Client: Here are the two sequences I'm starting from.
Target, a phosphoribosyltransferase domain-containing protein: MSKKYFSYADIHRTVAQMAPKISDFKPDVIVAIGGGGFIPARMLRTFVRVPIVAVGLELYNDETCSKNSEMKKTQWFDVTTGTATKIPGGRVLIVDEVDDSRATVIYCIDELRKHDPSAIGVAVLHNKQKEKVSKIPEDVFYVAGTDLEDIWCVYPWDATDIDEHEAKASQN
Starting binder, a 68-residue minibinder: QQYFYFKGGKYTKYYYLFLHLEMELLILAQQNGNENQVFEFDFDDDDEEAFFEELEEFLEMRDELKKQ

A model of the two together, with the target as the first chain:
Amino acid sequence: MSKKYFSYADIHRTVAQMAPKISDFKPDVIVAIGGGGFIPARMLRTFVRVPIVAVGLELYNDETCSKNSEMKKTQWFDVTTGTATKIPGGRVLIVDEVDDSRATVIYCIDELRKHDPSAIGVAVLHNKQKEKVSKIPEDVFYVAGTDLEDIWCVYPWDATDIDEHEAKASQN
Amino acid sequence: QQYFYFKGGKYTKYYYLFLHLEMELLILAQQNGNENQVFEFDFDDDDEEAFFEELEEFLEMRDELKKQ
């Protein structure tokens, strides 16, 4: 499987490119899905000054012999306190780094709807052009920075040797 | 403002370090219920001493939040 390396500068330029459409959506709060959504969300605040709520989601798969994968909240929010008080009645933008199977984003949309936001949007750096678990709902704003083939994306925040990573990113 | 990209690249890697630290502090504050804390650094990219002093304060704050 071929790999594509992205530099920090590549990511920041992608976020800058996405920012006008996100600004037109007029989010009140960002829900950043970690870990990969955290840095893109923080970079986005450079252009769209909106507070961030961090969440964690994980496909739970199986020490229990379950035949089904289930999404598990490893970190979540309480809408009665802090930044998350902006979610009920607010325009909520979900940020993640990649739309792979779409399972994580769809789960997050469904869970956010329980709190009655006035609008939900989704922003991802990269959309892999592959089979998805479901369509984005028609009433949900969606933007991807770049559509990609189904390749292995290697992001700089996962690098153990950042100089080696950045050198690979400069080679395409 | 692009400098955050610093045209000579002088502080570019430190800029991304601050983004990571800001998010780490936000996450720790959420876990500890201290969501009213503001974690935005305002640094002068032409003042290296002030930059590293602020970085040290960030690291100390991170260590304190981890103890909670």
What does the binder face on this target?

Consultant: A greasy patch ringed by positive charge. Target helices supply Y8, A9, H12, F38, I39 and M43, along with R42 and R45; strands add I52, A54 and Q75; loops add R49, P51 and G82. The binder's second helix lies across the middle: M23, L26 and I27 rest on target F38, I52 and A54, while E22 pairs with target R42. Its first helix reaches target H12, and in the loop after helix 2, E40 pairs with target R45 and R49. All of this is computed, not measured: the structures are models, and each binding change reflects how favourably a structure prediction model rates that mutant's interface.

Client: Start with Y5→F/M23→Q/L26→F/E35→Q: one swap on helix 1, two mid-helix 2, one in the loop. What happens?

Consultant: Predicted affinity falls, so the starting design remains the running best. M23 sits against target F38, R42 and I52, L26 against I52, and E35 against G82; Y5 has no steady contact. The model finds no reliable placement for the mutant, so its new contacts can't be read. One likely factor is Q23, which puts a polar group where a greasy side chain met F38 and I52.

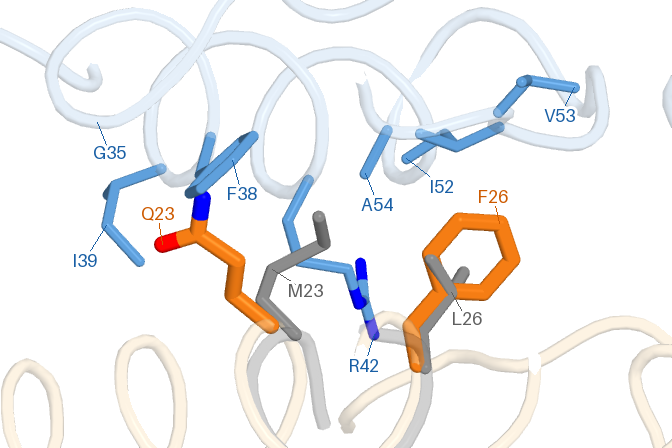
M23→Q and L26→F, with the old side chains in gray, the new ones in orange and target residues including F38, R42 and I52 in blue. Here and below, any dashes link polar atoms that lie close in one sampled model; the text counts only contacts that most of the models share.

Client: Next, Y16→W/L19→P/E22→M, all on helix 2 of the starting design?

Consultant: The modelled interaction gets weaker, and the running best stands. Y16 touches target Y8 and M43, L19 touches R42 and M43, and E22 forms a salt bridge with R42. None of these can be traced in the mutant, whose placement is uncertain. P19 is the probable culprit, since proline tends to break a helix, though the three swaps aren't separated.

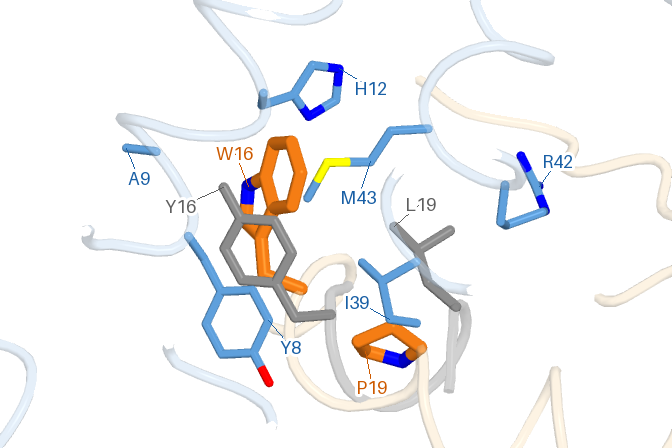
Y16→W and L19→P beside target residues including Y8, R42 and M43.

Client: And E22→D/I27→K/E40→D, which keeps two acids but puts a lysine on helix 2?

Consultant: It is predicted to be deleterious, and the starting design is kept. I27 lies on target F38 and A54; E22 pairs with R42, and E40 with R45 and R49. Again the mutant has no dependable pose. K27 probably hurts by bringing a charge to a greasy spot.

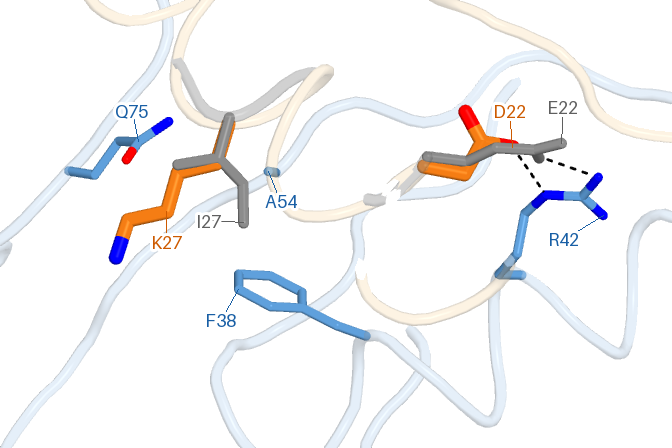
I27→K and E22→D near target F38, R42, A54 and Q75.

Client: What about F4→H/M23→N, one swap on each of the first two helices?

Consultant: Predicted affinity falls; nothing is carried forward. F4 rests on target H12, and M23 on F38, R42 and I52, but the model can't place the mutant well enough to show what replaces them. As with Q23, a polar N23 seems a poor match for F38 and I52.

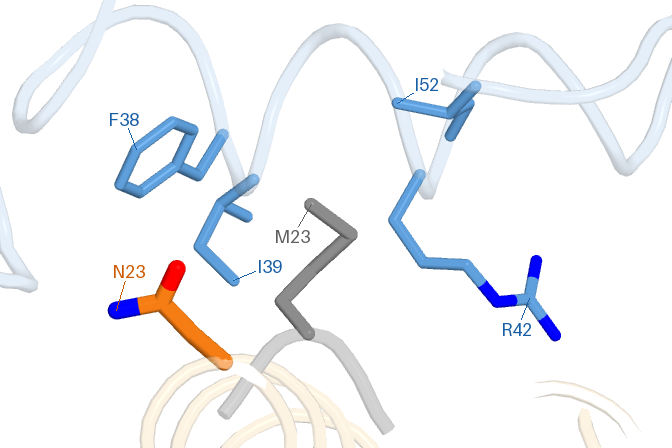
M23→N beside target F38, I39, R42 and I52.

Client: Then Y15→R/L26→R/I27→L, along helix 2?

Consultant: The mutant is predicted to be damaging, so the running best is unchanged. Y15 meets target H12, L26 meets I52, and I27 meets F38 and A54. No trustworthy pose emerges afterwards. R26 is a plausible cause, setting a positive charge against greasy I52; L27 stays greasy, so polarity gives no reason to blame it.

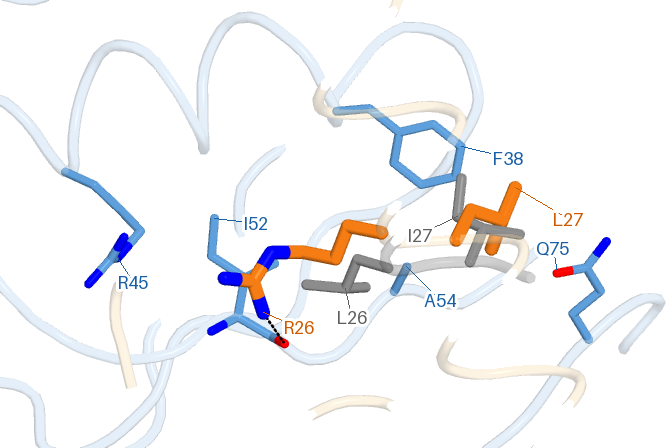
I27→L and L26→R near target F38, R45, I52, A54 and Q75.

Client: A smaller change: Y16→F/E22→N, also on helix 2?

Consultant: The modelled interaction still gets weaker, and the starting design holds its place. F16 keeps the ring that Y16 lays against target Y8 and M43 but drops its hydroxyl, while N22 gives up the charge that pairs with R42. With the mutant's pose unresolved, the contacts don't show which swap matters.

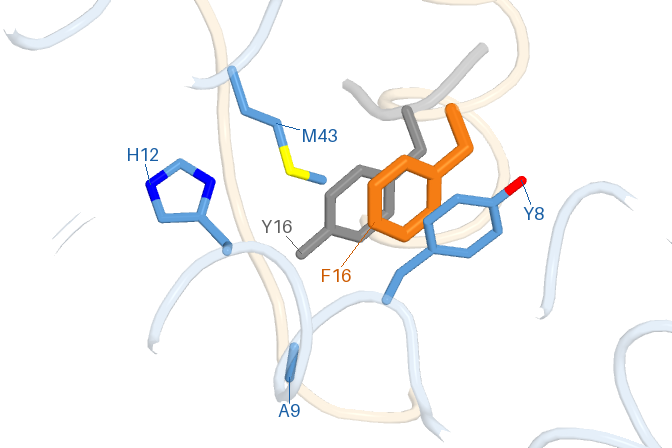
Y16→F beside target Y8, A9, H12 and M43.

Client: Now F4→P/E40→D/D47→S, at helix 1 and in the loop region?

Consultant: This one is predicted to be neutral, and the running best is retained. P4 loses F4's contact with target H12, yet D40 keeps the salt bridges to R45 and R49 and adds one to R42. D47 touches nothing steadily, and neither does S47. The preserved negative charge at position 40 may help offset the loss at position 4.

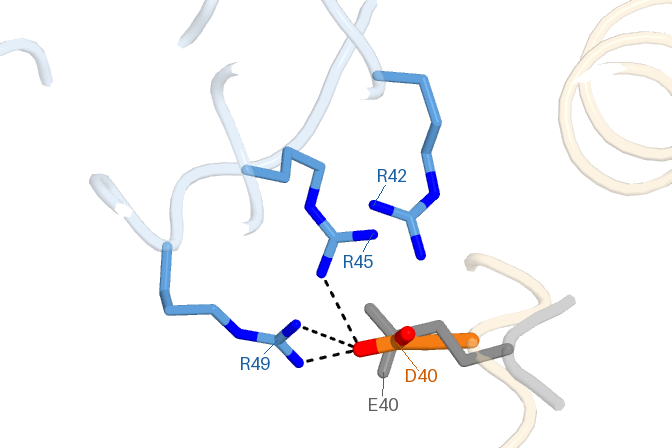
E40→D facing target R42, R45 and R49.

Client: How does I27→V/Q31→R/E35→S/E40→N fare, from helix 2 into the loop?

Consultant: There is no real change in predicted affinity, so the starting design stays. V27 keeps target F38 but loses A54; R31 keeps the hydrogen bond to Q75 and also lies against it. S35 trades its contact with G82 for hydrogen bonds to T83, and N40 swaps the salt bridges to R45 and R49 for a hydrogen bond to R42. Q30 also gains a hydrogen bond to the backbone of W76. Gains and losses may roughly cancel.

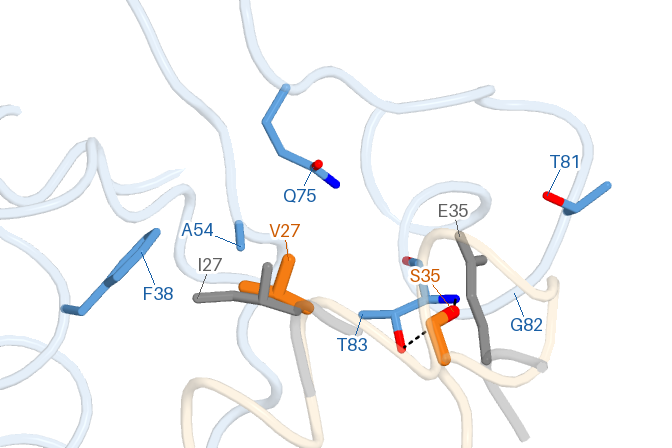
E35→S and I27→V near target residues including F38, A54, G82 and T83.

Client: And Y15→F/E22→W/Q30→A/Q31→R, all on helix 2?

Consultant: Predicted affinity falls, and the running best survives. Y15 touches target H12, E22 pairs with R42, Q30 hydrogen-bonds to the backbone of A54, and Q31 hydrogen-bonds to Q75. The mutant's own contacts are unclear because its pose is. A30 probably contributes, as alanine's side chain cannot hydrogen-bond.

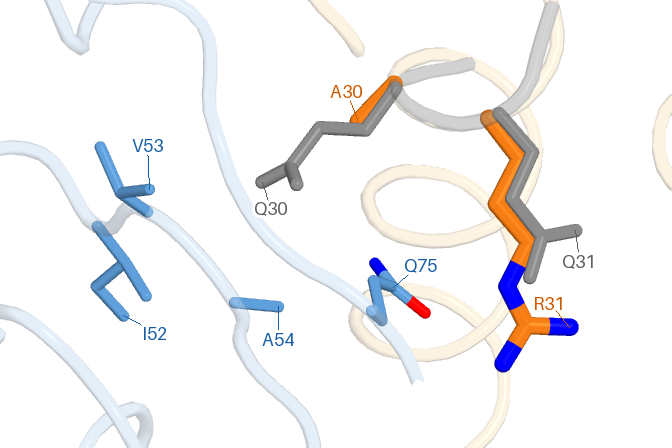
Q30→A and Q31→R beside target I52, V53, A54 and Q75.

Client: Take just F4→A/L26→F, one swap on helix 1 and one on helix 2?

Consultant: It is predicted to be deleterious, leaving the starting design in front. F4 covers target H12 and L26 covers I52; the model settles on no clear arrangement for their replacements. F26 is still greasy but bulkier, so poor fit near I52 is a reasonable suspicion, not a proven cause.

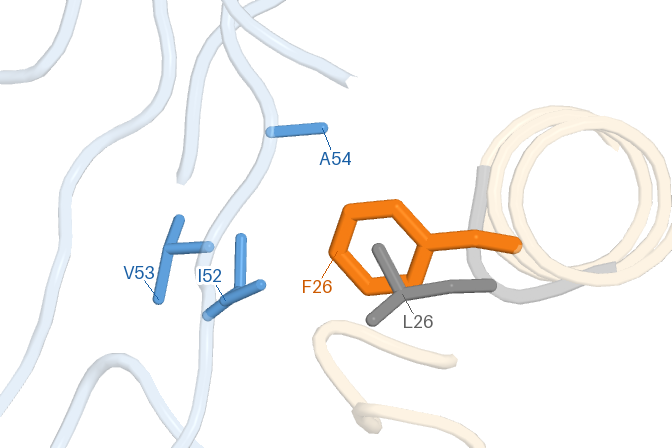
L26→F beside target I52, V53 and A54.

Client: What does Y16→I/E35→D do, on helix 2 and in the loop?

Consultant: The modelled interaction gets stronger, so this mutant becomes the running best. I16 keeps target Y8 but lets go of M43. D35 still touches G82 and gains hydrogen bonds to both the side chain and the backbone of T83. The binder also shifts: Y15 gains a hydrogen bond to H12, while H20 loses W157. The added polar contacts at T83 may explain part of the gain, but the two swaps came together.

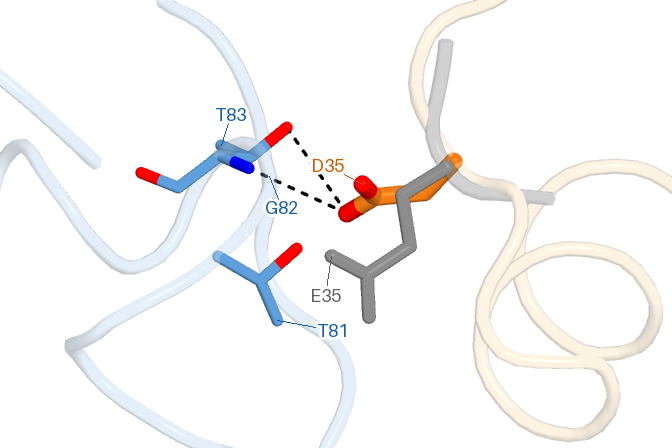
E35→D facing target T81, G82 and T83.

Client: From that new running best, Q2→E/L26→F/Q31→S?

Consultant: Predicted affinity falls sharply, and the running best keeps I16 and D35. Q2 has only slight contact with target H12 and T46, Q31 only slight contact with Q75, and L26 rests on I52. The mutant's placement can't be trusted. F26's extra bulk is again a possible cause, though it can't be separated from the other swaps.

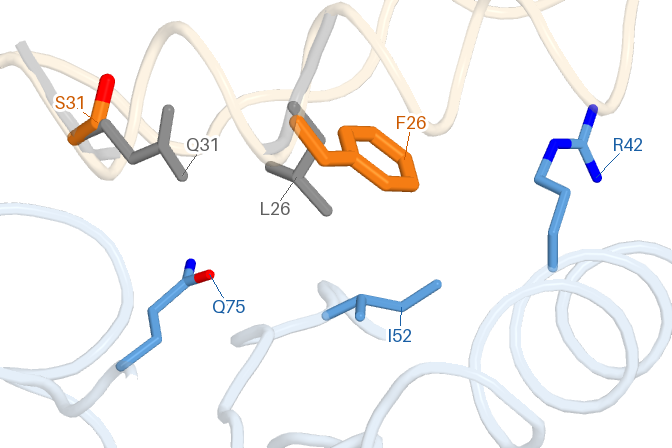
L26→F and Q31→S near target R42, I52 and Q75.

Client: Y3→F/M23→A/E40→I, then, touching helix 1, helix 2 and the loop?

Consultant: It is predicted to be strongly damaging, so nothing changes hands. Y3 lies against target H12, M23 against F38, R42 and I52, and E40 pairs with R45 and R49. The model offers no firm pose for the mutant. A23 is probably too small to fill M23's place, and I40 cannot form a salt bridge.

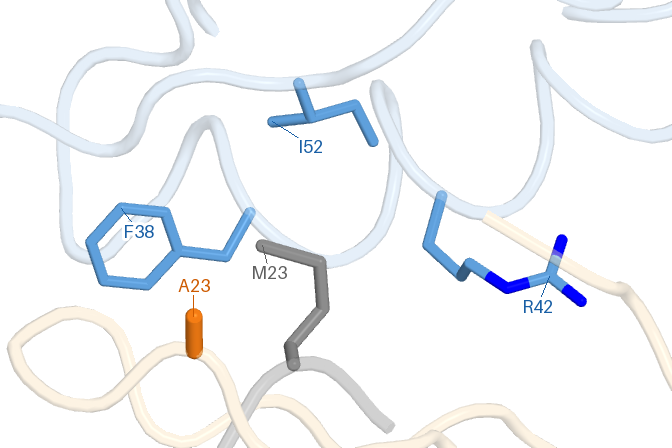
M23→A beside target F38, R42 and I52.

Client: Would Y15→E/I16→N/Q31→R, on helix 2, do any better?

Consultant: No, the modelled interaction becomes much weaker, and the running best stays put. Y15 both touches and hydrogen-bonds to target H12, I16 rests on Y8, and Q31 brushes Q75. What the new side chains do is unresolved. N16 likely costs something by replacing a greasy contact with a polar group.

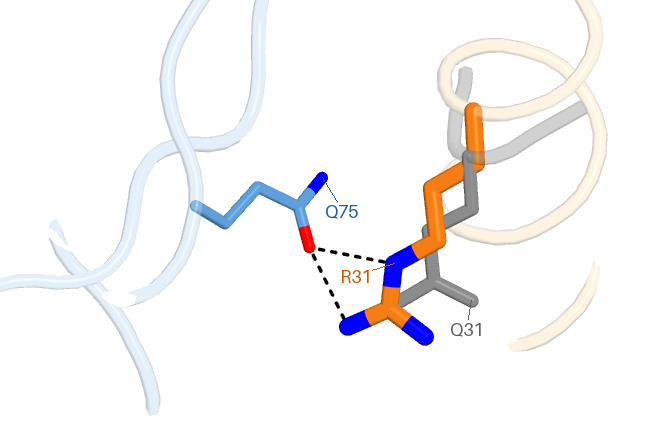
Q31→R beside target Q75.

Client: Next comes I27→V/Q37→D/E40→Q, at the end of helix 2 and in the loop?

Consultant: The combination is predicted to be beneficial, and it becomes the new running best. V27 keeps target F38, and its backbone now hydrogen-bonds to Q75. Q40 gives up the salt bridges to R45 and R49, but settles against P51 and I52 and hydrogen-bonds to the backbone of I52. Position 37 has no steady contact before or after. The pose shifts, H20 regains W157, Q31 lies against Q75, and F41's backbone hydrogen-bonds to R42. This wider set of contacts may outweigh the lost charge pairing.

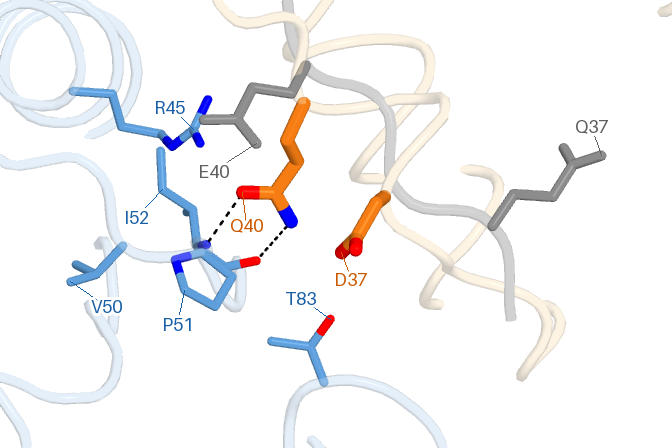
E40→Q and Q37→D near target residues including R45, P51, I52 and T83.

Client: On top of that, L19→Q/F41→L/F43→P, one swap on helix 2 and two in the loop?

Consultant: Predicted affinity falls, so the previous mutant remains the running best. Q19 keeps target R42 but loses I39 and M43, L41 barely meets R42 and loses its backbone hydrogen bond there, and P43 loses a backbone hydrogen bond to R49. D42 also stops lying against R49. Q19's polarity probably suits I39 and M43 poorly, but the loop losses may matter as much.

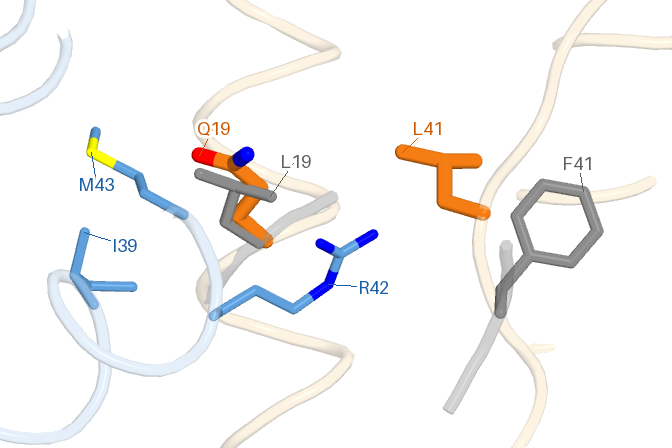
L19→Q and F41→L near target I39, R42 and M43.

Client: And E22→T/L26→I/D44→E/D46→L, two swaps on helix 2 and two in the loop?

Consultant: This is predicted to be highly advantageous, and the mutant becomes the running best. T22 loses the salt bridge to target R42 but still rests on it; E44 takes up a salt bridge to R42 and adds contact and a hydrogen bond with T46. I26 touches I52 and A54 only lightly, and position 46 has no steady contact either way. Q30 moves from the backbone of I52 to that of W76, and N36 gains a hydrogen bond to T83. E44's new charge pairing is a likely contributor, but no mutant isolates it.

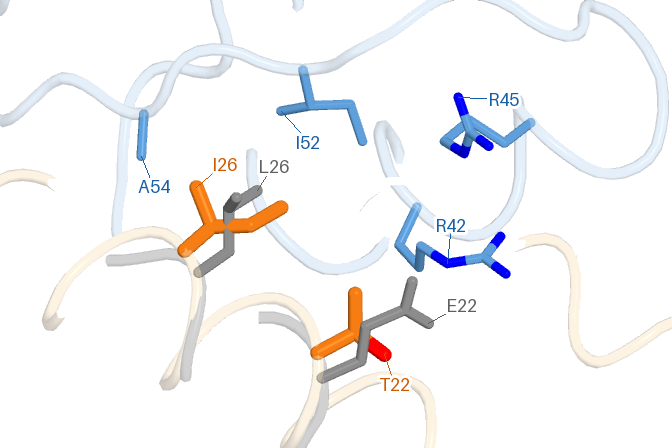
E22→T and L26→I near target R42, R45, I52 and A54.

Client: What if I26→V/D42→F is added, on helix 2 and in the loop?

Consultant: Predicted affinity drops steeply, and the running best is left as it was. V26 touches target I52 and A54 as lightly as I26 did. F42 still lies against R45 and R49 but loses D42's salt bridges to them. D45 loses its salt bridge to R49, and Q40 loses P51 and the backbone of I52. Replacing an acid with a neutral ring beside two arginines is the likeliest reason, despite new contacts from F18, Q30 and D35.

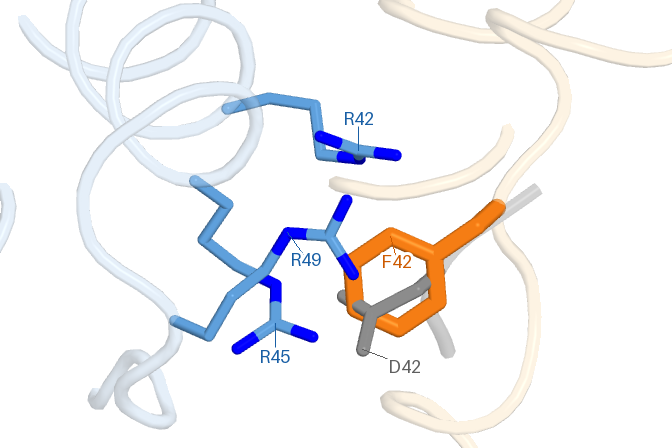
D42→F facing target R42, R45 and R49.

Client: Which design stands at the end, and how does it compare with the start?

Consultant: The overall best is the mutant with T22, I26, E44 and L46, built on I16, D35, V27, D37 and Q40. Its predicted affinity is far above the starting design's.
Final binder: QQYFYFKGGKYTKYYILFLHLTMELIVLAQQNGNDNDVFQFDFEDLDEEAFFEELEEFLEMRDELKKQ

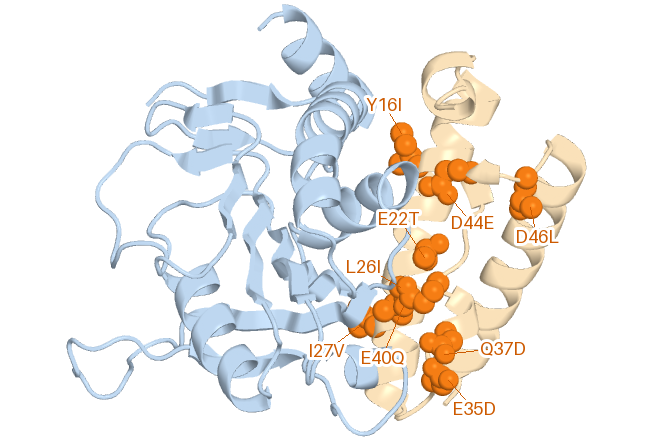
The whole final complex, with the target in pale blue, the binder in pale orange and the side chains that differ from the start as orange spheres.

Client: So what does this target want from a binder?

Consultant: The predictions favor a greasy helix flanked by an acidic loop. At the center, keep M23 against target F38, R42 and I52: glutamine, asparagine and alanine all appear in weaker mutants. Keep L19 greasy too, over I39 and M43. Position 27 accepts valine against F38, while lysine looks unsuitable. At position 26, isoleucine belongs to the best design; phenylalanine and arginine appear only in weaker mutants, and valine's effect is hidden behind D42→F.

Near target Y8 and H12, the predictions favor isoleucine at 16 and tyrosine at 15, though the swaps tried there always came with others. F4 looks less critical, since a mutant with P4 comes out level.

Around the arginines, put acids in the loop: D42 and D45 for R45 and R49, E44 for R42. The charge need not sit at 22, where threonine works in the best design, or at 40, where glutamine reaches P51 and I52 instead. At the edges, Q30 is worth keeping for its hydrogen bonds to the target's backbone, and a short polar or acidic side chain at 35 can reach T83.

Avoid polar groups in the greasy center, proline within the helix, and loss of the loop's acids beside the arginines. Because most swaps were modelled in groups, treat these as leanings, not rules; whether any of these designs really binds is unknown.